# Side-chain swaps in a minibinder against a DUF1801 domain-containing protein

The target was a DUF1801 domain-containing protein from a Chloroflexota bacterium.

Target sequence: MKSNPEVEAWFAAKKLPNERLMRRVREILLAADPRISDYIKYGSLLLGYEGDLVSFVQVQKKNVNLMFNNGAKIPGRFPHLEGSGPNARFMRFDDLAGINAREGELTRIAKAWCDLKAG

Starting binder sequence: MSKEEAKEIVSEITDGSLPDKDVEKIADALLDFNKGIGDPETDKKYFKFLKQFIDKDEAEDILRIVQSMA

Here is the predicted structure of the unmutated complex.
């Protein structure tokens, strides 16, 4: 897992109750494709490649809430991406077991995004 | 950002807790905010407006999301 000082400072300042869960999602997404990076934008933690893949939202809650900024545009079938709009999709996790159950889908989403943007 | 997408964002961040008419009002305001992104006074104005309907954390989330989708 590569270190990112900007992200570490963000976690240290925020001291969020769901930090352990957020870090697991971050770990999965960073491992999914070497083209993915993490960063802080508008005070939020995001991951992406040639554009924003996903933002952590509602970070004050105890669960993990993801918004895929361009989720509708990612090629493939992702049954656990929720939403009906032209861009945003959402995914939520209550605990570590739920996150780990979706590791494969999260990986496929990230790779498909990177392939789309490299393309 | 379309009005329908703005309404979806509001509903997602507020967990569906608002009456439809309040969601409509907020969505309209977010479309206007989207046009003025980058001005600190615009951020303050819209944050104050949102807090009439929702709590501080929800208002911050919504504004950050709209900024990220600009």

Every structure and every effect on binding described here came from a computer prediction of the interface, and none was measured.

Variant 1. At first look, swapping E to D at position 5, in the binder's helix 1, seemed to help predicted binding. Like the glutamate, D5 rested against the target's P86 and N87 and hydrogen bonded to N87 and to the backbone of N87 and A88. The binder's E4 and E8 also gained contacts along that loop. Aspartate carries the same charge on a shorter side chain, which may have let the helix sit closer. The swap was kept.

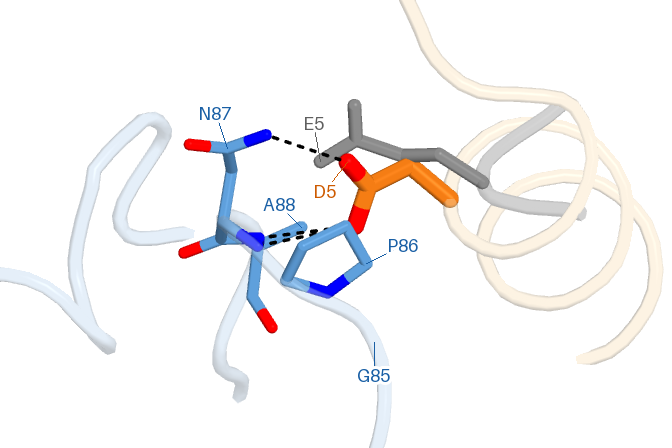
E to D at position 5 beside the target's G85 to A88, with the old side chain gray, the new one orange and target residues blue. In every panel, a dashed line is a polar contact in that particular model; the text goes by what most predictions agree on, which may be fewer bonds.

Variant 2. With I to M at position 9, also in helix 1, the predicted strength of binding shrank. Both side chains lay against the target's M67, so the contacts did not explain the drop, although flexible methionine may cost more to hold still than branched isoleucine. I9 stayed.

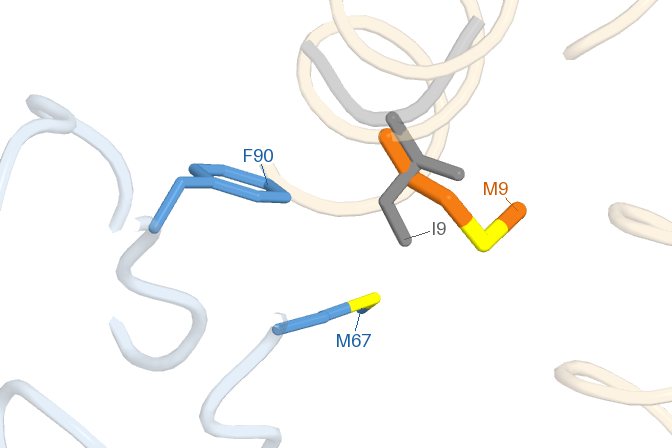
I to M at position 9, with the target's M67 and F90.

Variant 3. The thing to know about D to F at position 5 with Q to F at position 67 was that the pair weakened the modelled interaction. F5 touched the target's N69, N87 and A88, but the aspartate's hydrogen bonds were gone, and a phenyl ring cannot replace them. In helix 4, F67 leaned on the target's Y42 as the glutamine had. The lost bonds were the likelier cause, though neither swap was tested alone. Both were dropped.

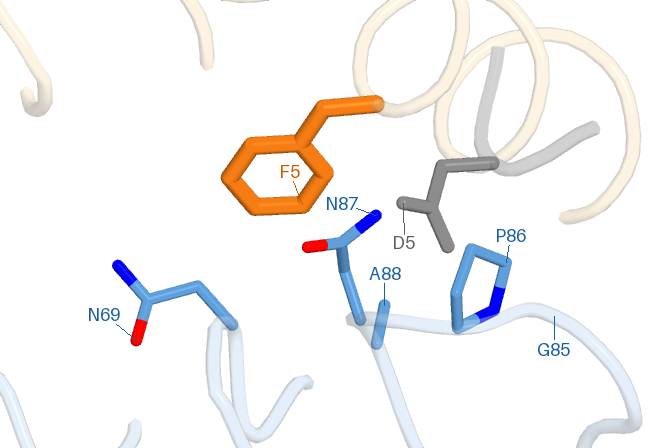
D to F at position 5, with the target's N69 and G85 to A88.

Variant 4. In models of the complex, the variant with E to R at position 8 bound far less favorably than the best design so far. From helix 1, E8 had touched the target's G83 and F90 and hydrogen bonded to S84 and the backbone of S84 and G85. With arginine, the binder could not be placed reliably. A long, positive side chain probably suited this loop poorly, since backbone NH groups pair well with a carboxylate. The swap was discarded.

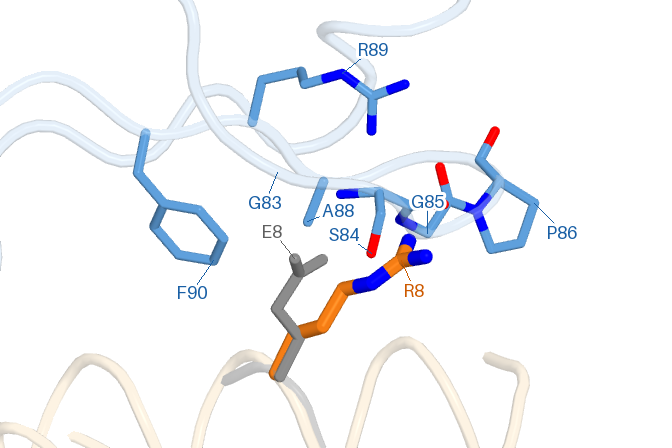
E to R at position 8, laid onto the earlier design's pose, with the target's G83 to P86 and A88 to F90.

Variant 5. For E to D at position 8 with E to V at position 12, the predicted affinity improved. D8 preserved the hydrogen bonds to the target's S84 and G85. One helical turn along, V12 still touched the target's F90 but gave up a salt bridge to R92 and backbone hydrogen bonds to Q58 and R92. A shorter acid at the loop, a nonpolar neighbor for the F90 ring, or both may have outweighed those losses. Both swaps were carried forward.

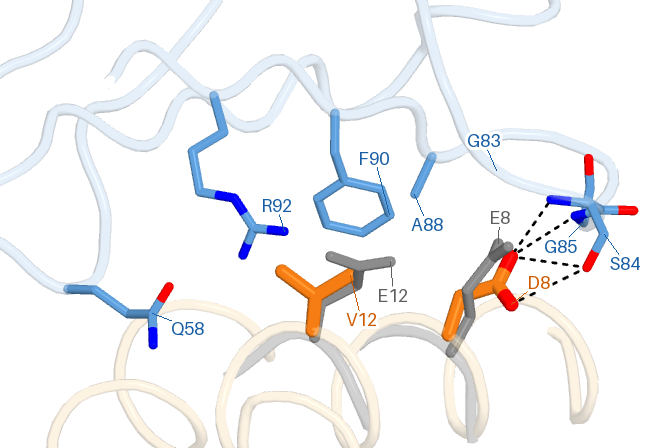
E to D at position 8 and E to V at position 12, with target residues including S84, G85, F90 and R92.

Variant 6. With M to F at position 69, in helix 4, the binder ranked alongside the best design so far in predicted binding. The methionine had touched the target's M67, and the ring reached N69 and A88 as well. However, the binder's D61 lost its hold on the target's Q58, so gains and losses may have cancelled. The binder kept M69.

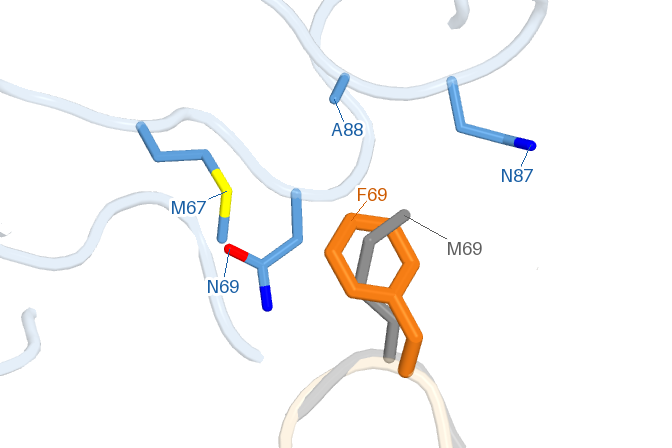
M to F at position 69, with the target's M67, N69, N87 and A88.

Variant 7. On a first pass, I to R at position 13 seemed to hurt predicted binding severely. In helix 1, I13 had nestled against the target's V57 and Q58, with a backbone hydrogen bond to Q58. The arginine variant had no dependable binding pose, plausibly because a bulky charged group had been forced into a largely nonpolar spot. I13 was retained.

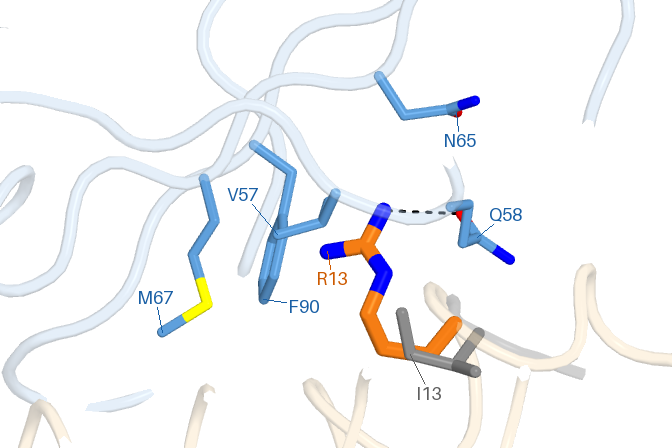
I to R at position 13, with the target's V57, Q58, N65, M67 and F90.

Variant 8. For S to I at position 68, in helix 4, the computed strength of binding grew. The serine had touched the target's Y42 and made a backbone hydrogen bond to N69, whereas I68 made one to the target's K41. That exchange did not clearly explain the gain, though isoleucine may have offered useful nonpolar surface near the target's L46. This became the best design so far.

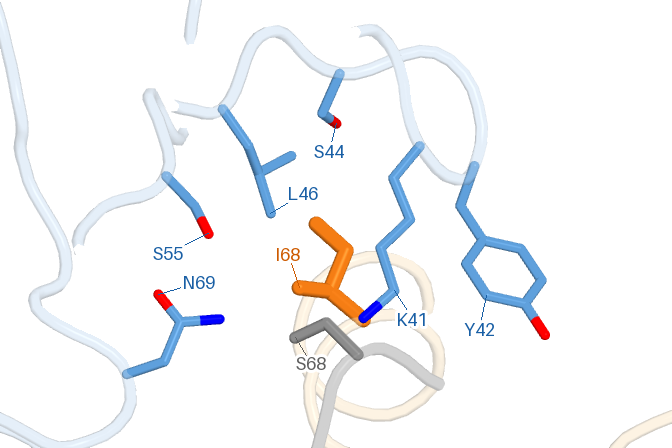
S to I at position 68, with the target's K41, Y42, S44, L46, S55 and N69.

Variant 9. Together, D to E at position 8 and I to N at position 37 weakened the predicted interaction. E8 reached the target's F90 and still bonded to the backbone of S84 and G85, but lost the aspartate's additional hydrogen bond to S84. In a binder loop, I37 had only grazed the target's Y42, and N37 made no lasting contact. Either swap could have been responsible, and neither was kept.

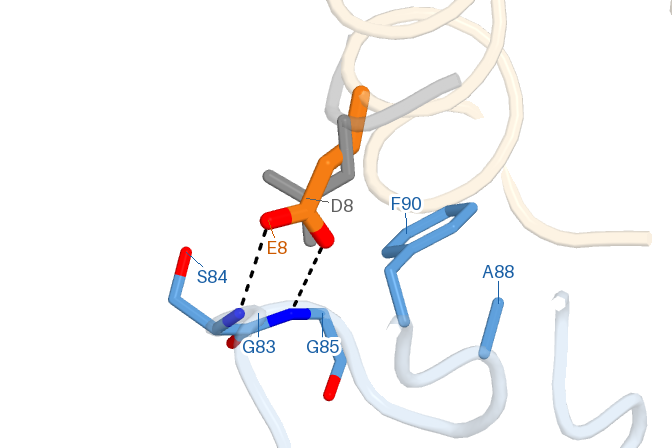
D to E at position 8, with the target's G83 to G85, A88 and F90.

Variant 10. In the modelled complex, the variant with D to M at position 5 and I to F at position 68 bound much less favorably than the best design so far. No trustworthy pose emerged, so there were no new contacts to compare. Methionine could not have reproduced the aspartate's side-chain hydrogen bonds at the target's N87 and A88, and phenylalanine may have been too bulky where I68 met the target's K41. The two effects could not be separated, and both swaps were dropped.

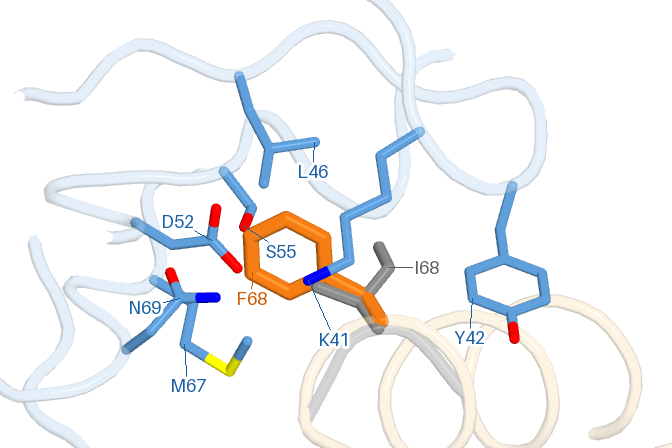
I to F at position 68, laid onto the earlier design's pose, with target residues including K41, Y42, L46, S55 and M67.

Variant 11. For D to E at position 8 with R to Q at position 64, the predicted affinity declined. In helix 4, Q64 kept the arginine's hydrogen bond to the backbone of the target's Y42 and added one to S44. E8 again lacked the additional bond to the target's S84. Two declines sharing this swap suggested that aspartate fitted position 8 better, although each involved a second change. D8 and R64 stayed.

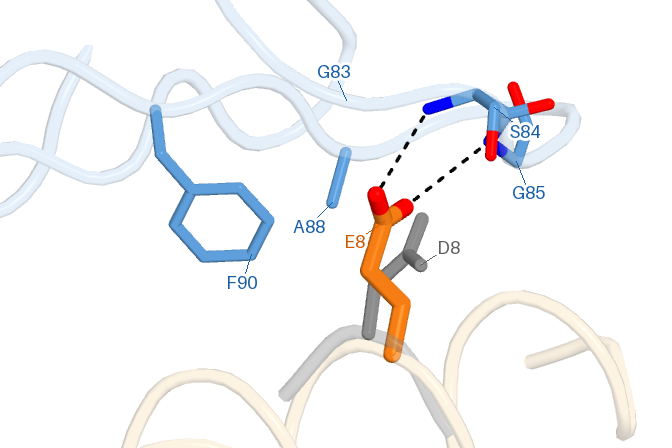
D to E at position 8 in this variant, beside the target's G83 to G85, A88 and F90.

Variant 12. With D to H at position 5 and D to W at position 15, the design fell far below the best design so far in predicted binding. H5 merely touched the target's N87, with none of the aspartate's hydrogen bonds. In the loop after helix 1, W15 lay against the target's R92, where D15 had formed a salt bridge. Removing two acids with polar partners probably explained the fall, in unknown shares. Neither swap was kept.

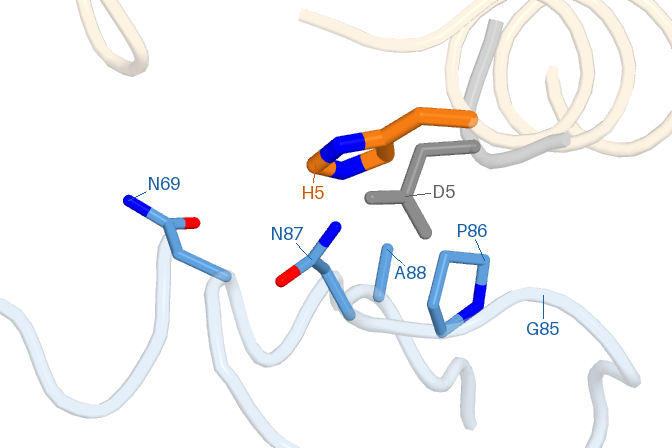
D to H at position 5, with the target's N69 and G85 to A88.

Variant 13. At first look, D to E at position 61, in helix 4, seemed neutral for predicted binding. D61 had rested on the target's Q58, while the longer E61 reached V57 and hydrogen bonded to the Q58 backbone. The binder's D15 meanwhile lost its salt bridge to the target's R92, perhaps offsetting the gain. D61 remained.

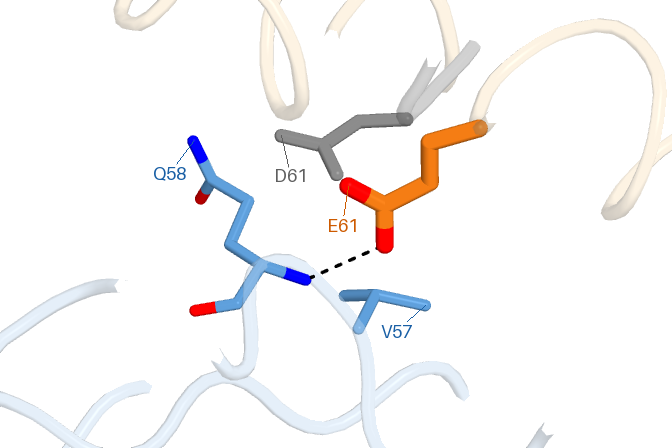
D to E at position 61, with the target's V57 and Q58.

Variant 14. For I to A at position 65, the predicted strength of binding increased. The isoleucine had touched the target's V57 and M67, and the alanine touched only M67. Yet the binder's I9 and I68 now also met the target's M67, and the binder's M69 reached the target's N69. Trimming this helix 4 side chain apparently let its neighbors settle closer, and alanine also favors helices. The swap was carried forward.

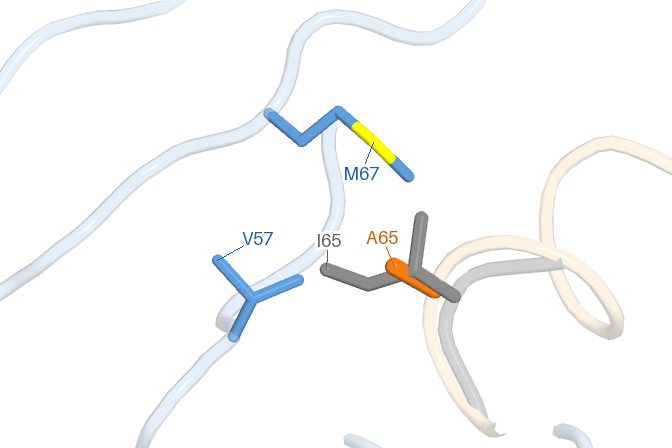
I to A at position 65, with the target's V57 and M67.

Variant 15. The main point about D to Y at position 57 was that it greatly weakened the computed interaction. D57, in helix 4, had made no persistent target contact, and Y57 gained a backbone hydrogen bond to the target's Q58. But the binder's D61 came away from Q58, and I68 from the target's K41 and S55. The large ring may have shifted the way the helix lay on the target. D57 was retained.

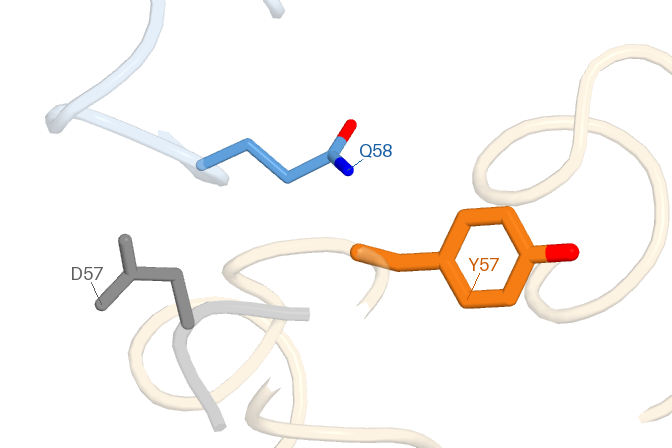
D to Y at position 57 near the target's Q58, with the old binder laid onto the new pose.

Variant 16. When modelled with the target, the variant with D to E at position 61 and A to S at position 70 bound about as favorably as the best design so far. E61 added hydrogen bonds to the backbone of the target's Q58 and V59, but the binder's R64 and I68 lost theirs to the target's Y42 and K41. Neither residue at position 70, the chain's end, held a contact. The longer acid again seemed to trade one interaction for another, and neither swap was adopted.

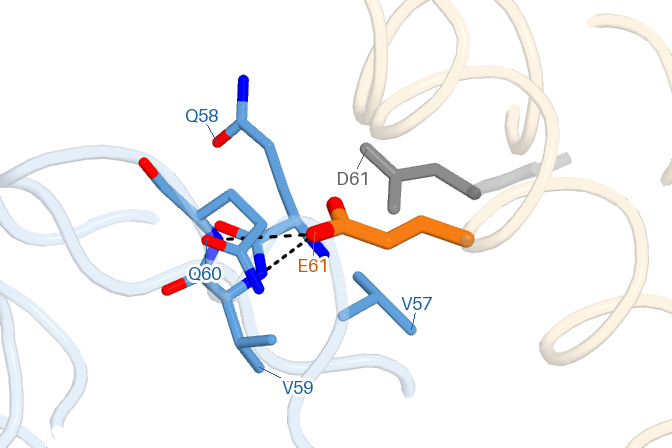
D to E at position 61, with the target's V57 to Q60.

Variant 17. For S to P at position 2 with V to F at position 12, the predicted affinity rose. Near the binder's N-terminus, P2 touched the target's P86 as the serine had. V12 had reached only the target's F90, whereas F12 spread across N65, F90, M91 and R92 and made a backbone hydrogen bond to R92. The broad ring on this strand surface was the likelier source of the gain, though proline was not tested separately. Both swaps were kept.

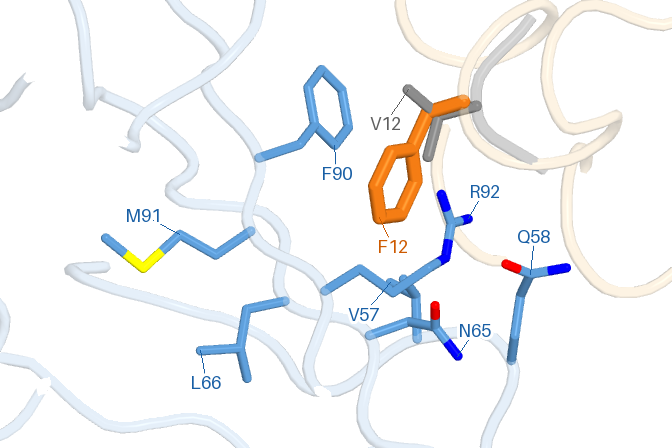
V to F at position 12, with target residues including N65, F90, M91 and R92.

Variant 17 was the best design overall, with a confidently modelled interface and far better predicted binding than the start. It carried S to P at position 2, E to D at positions 5 and 8, E to F at position 12, I to A at position 65 and S to I at position 68.

Final binder sequence: MPKEDAKDIVSFITDGSLPDKDVEKIADALLDFNKGIGDPETDKKYFKFLKQFIDKDEAEDILRAVQIMA

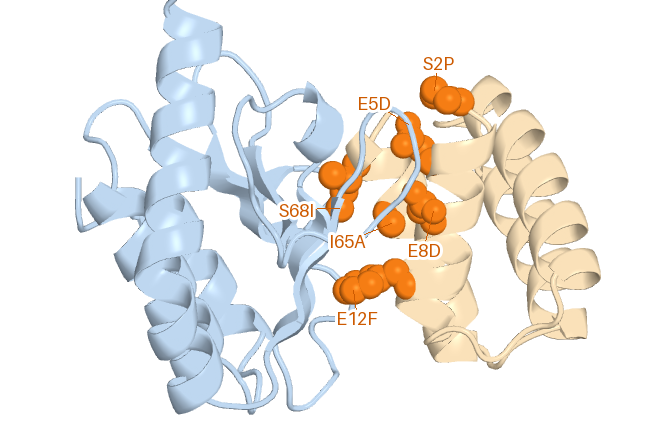
The final complex, with the target pale blue, the binder pale orange and the side chains that differ from the start as orange spheres.

Against this target, the predictions favored short acids at binder positions 5 and 8, hydrogen bonding to the target's loop from S84 to A88. Further along helix 1, they favored nonpolar side chains: isoleucine at 9 against the target's M67 and F90, phenylalanine at 12 across N65 and F90 to R92, and isoleucine at 13 beside Q58. The best design also kept D15 paired with the target's R92. In helix 4, the predictions favored a small alanine at 65 over the target's M67 and isoleucine at 68 against S44, L46, S55 and M67, while the extra contacts of E61 or F69 brought no net benefit.

The predictions argued most clearly against arginine at binder positions 8 and 13 and tyrosine at 57, and less strongly against methionine at 9. Replacing D5 with F, M or H, lengthening D8 to glutamate, and placing rings at 15, 67 or 68 were also disfavored, but only in paired swaps, so those warnings were less certain.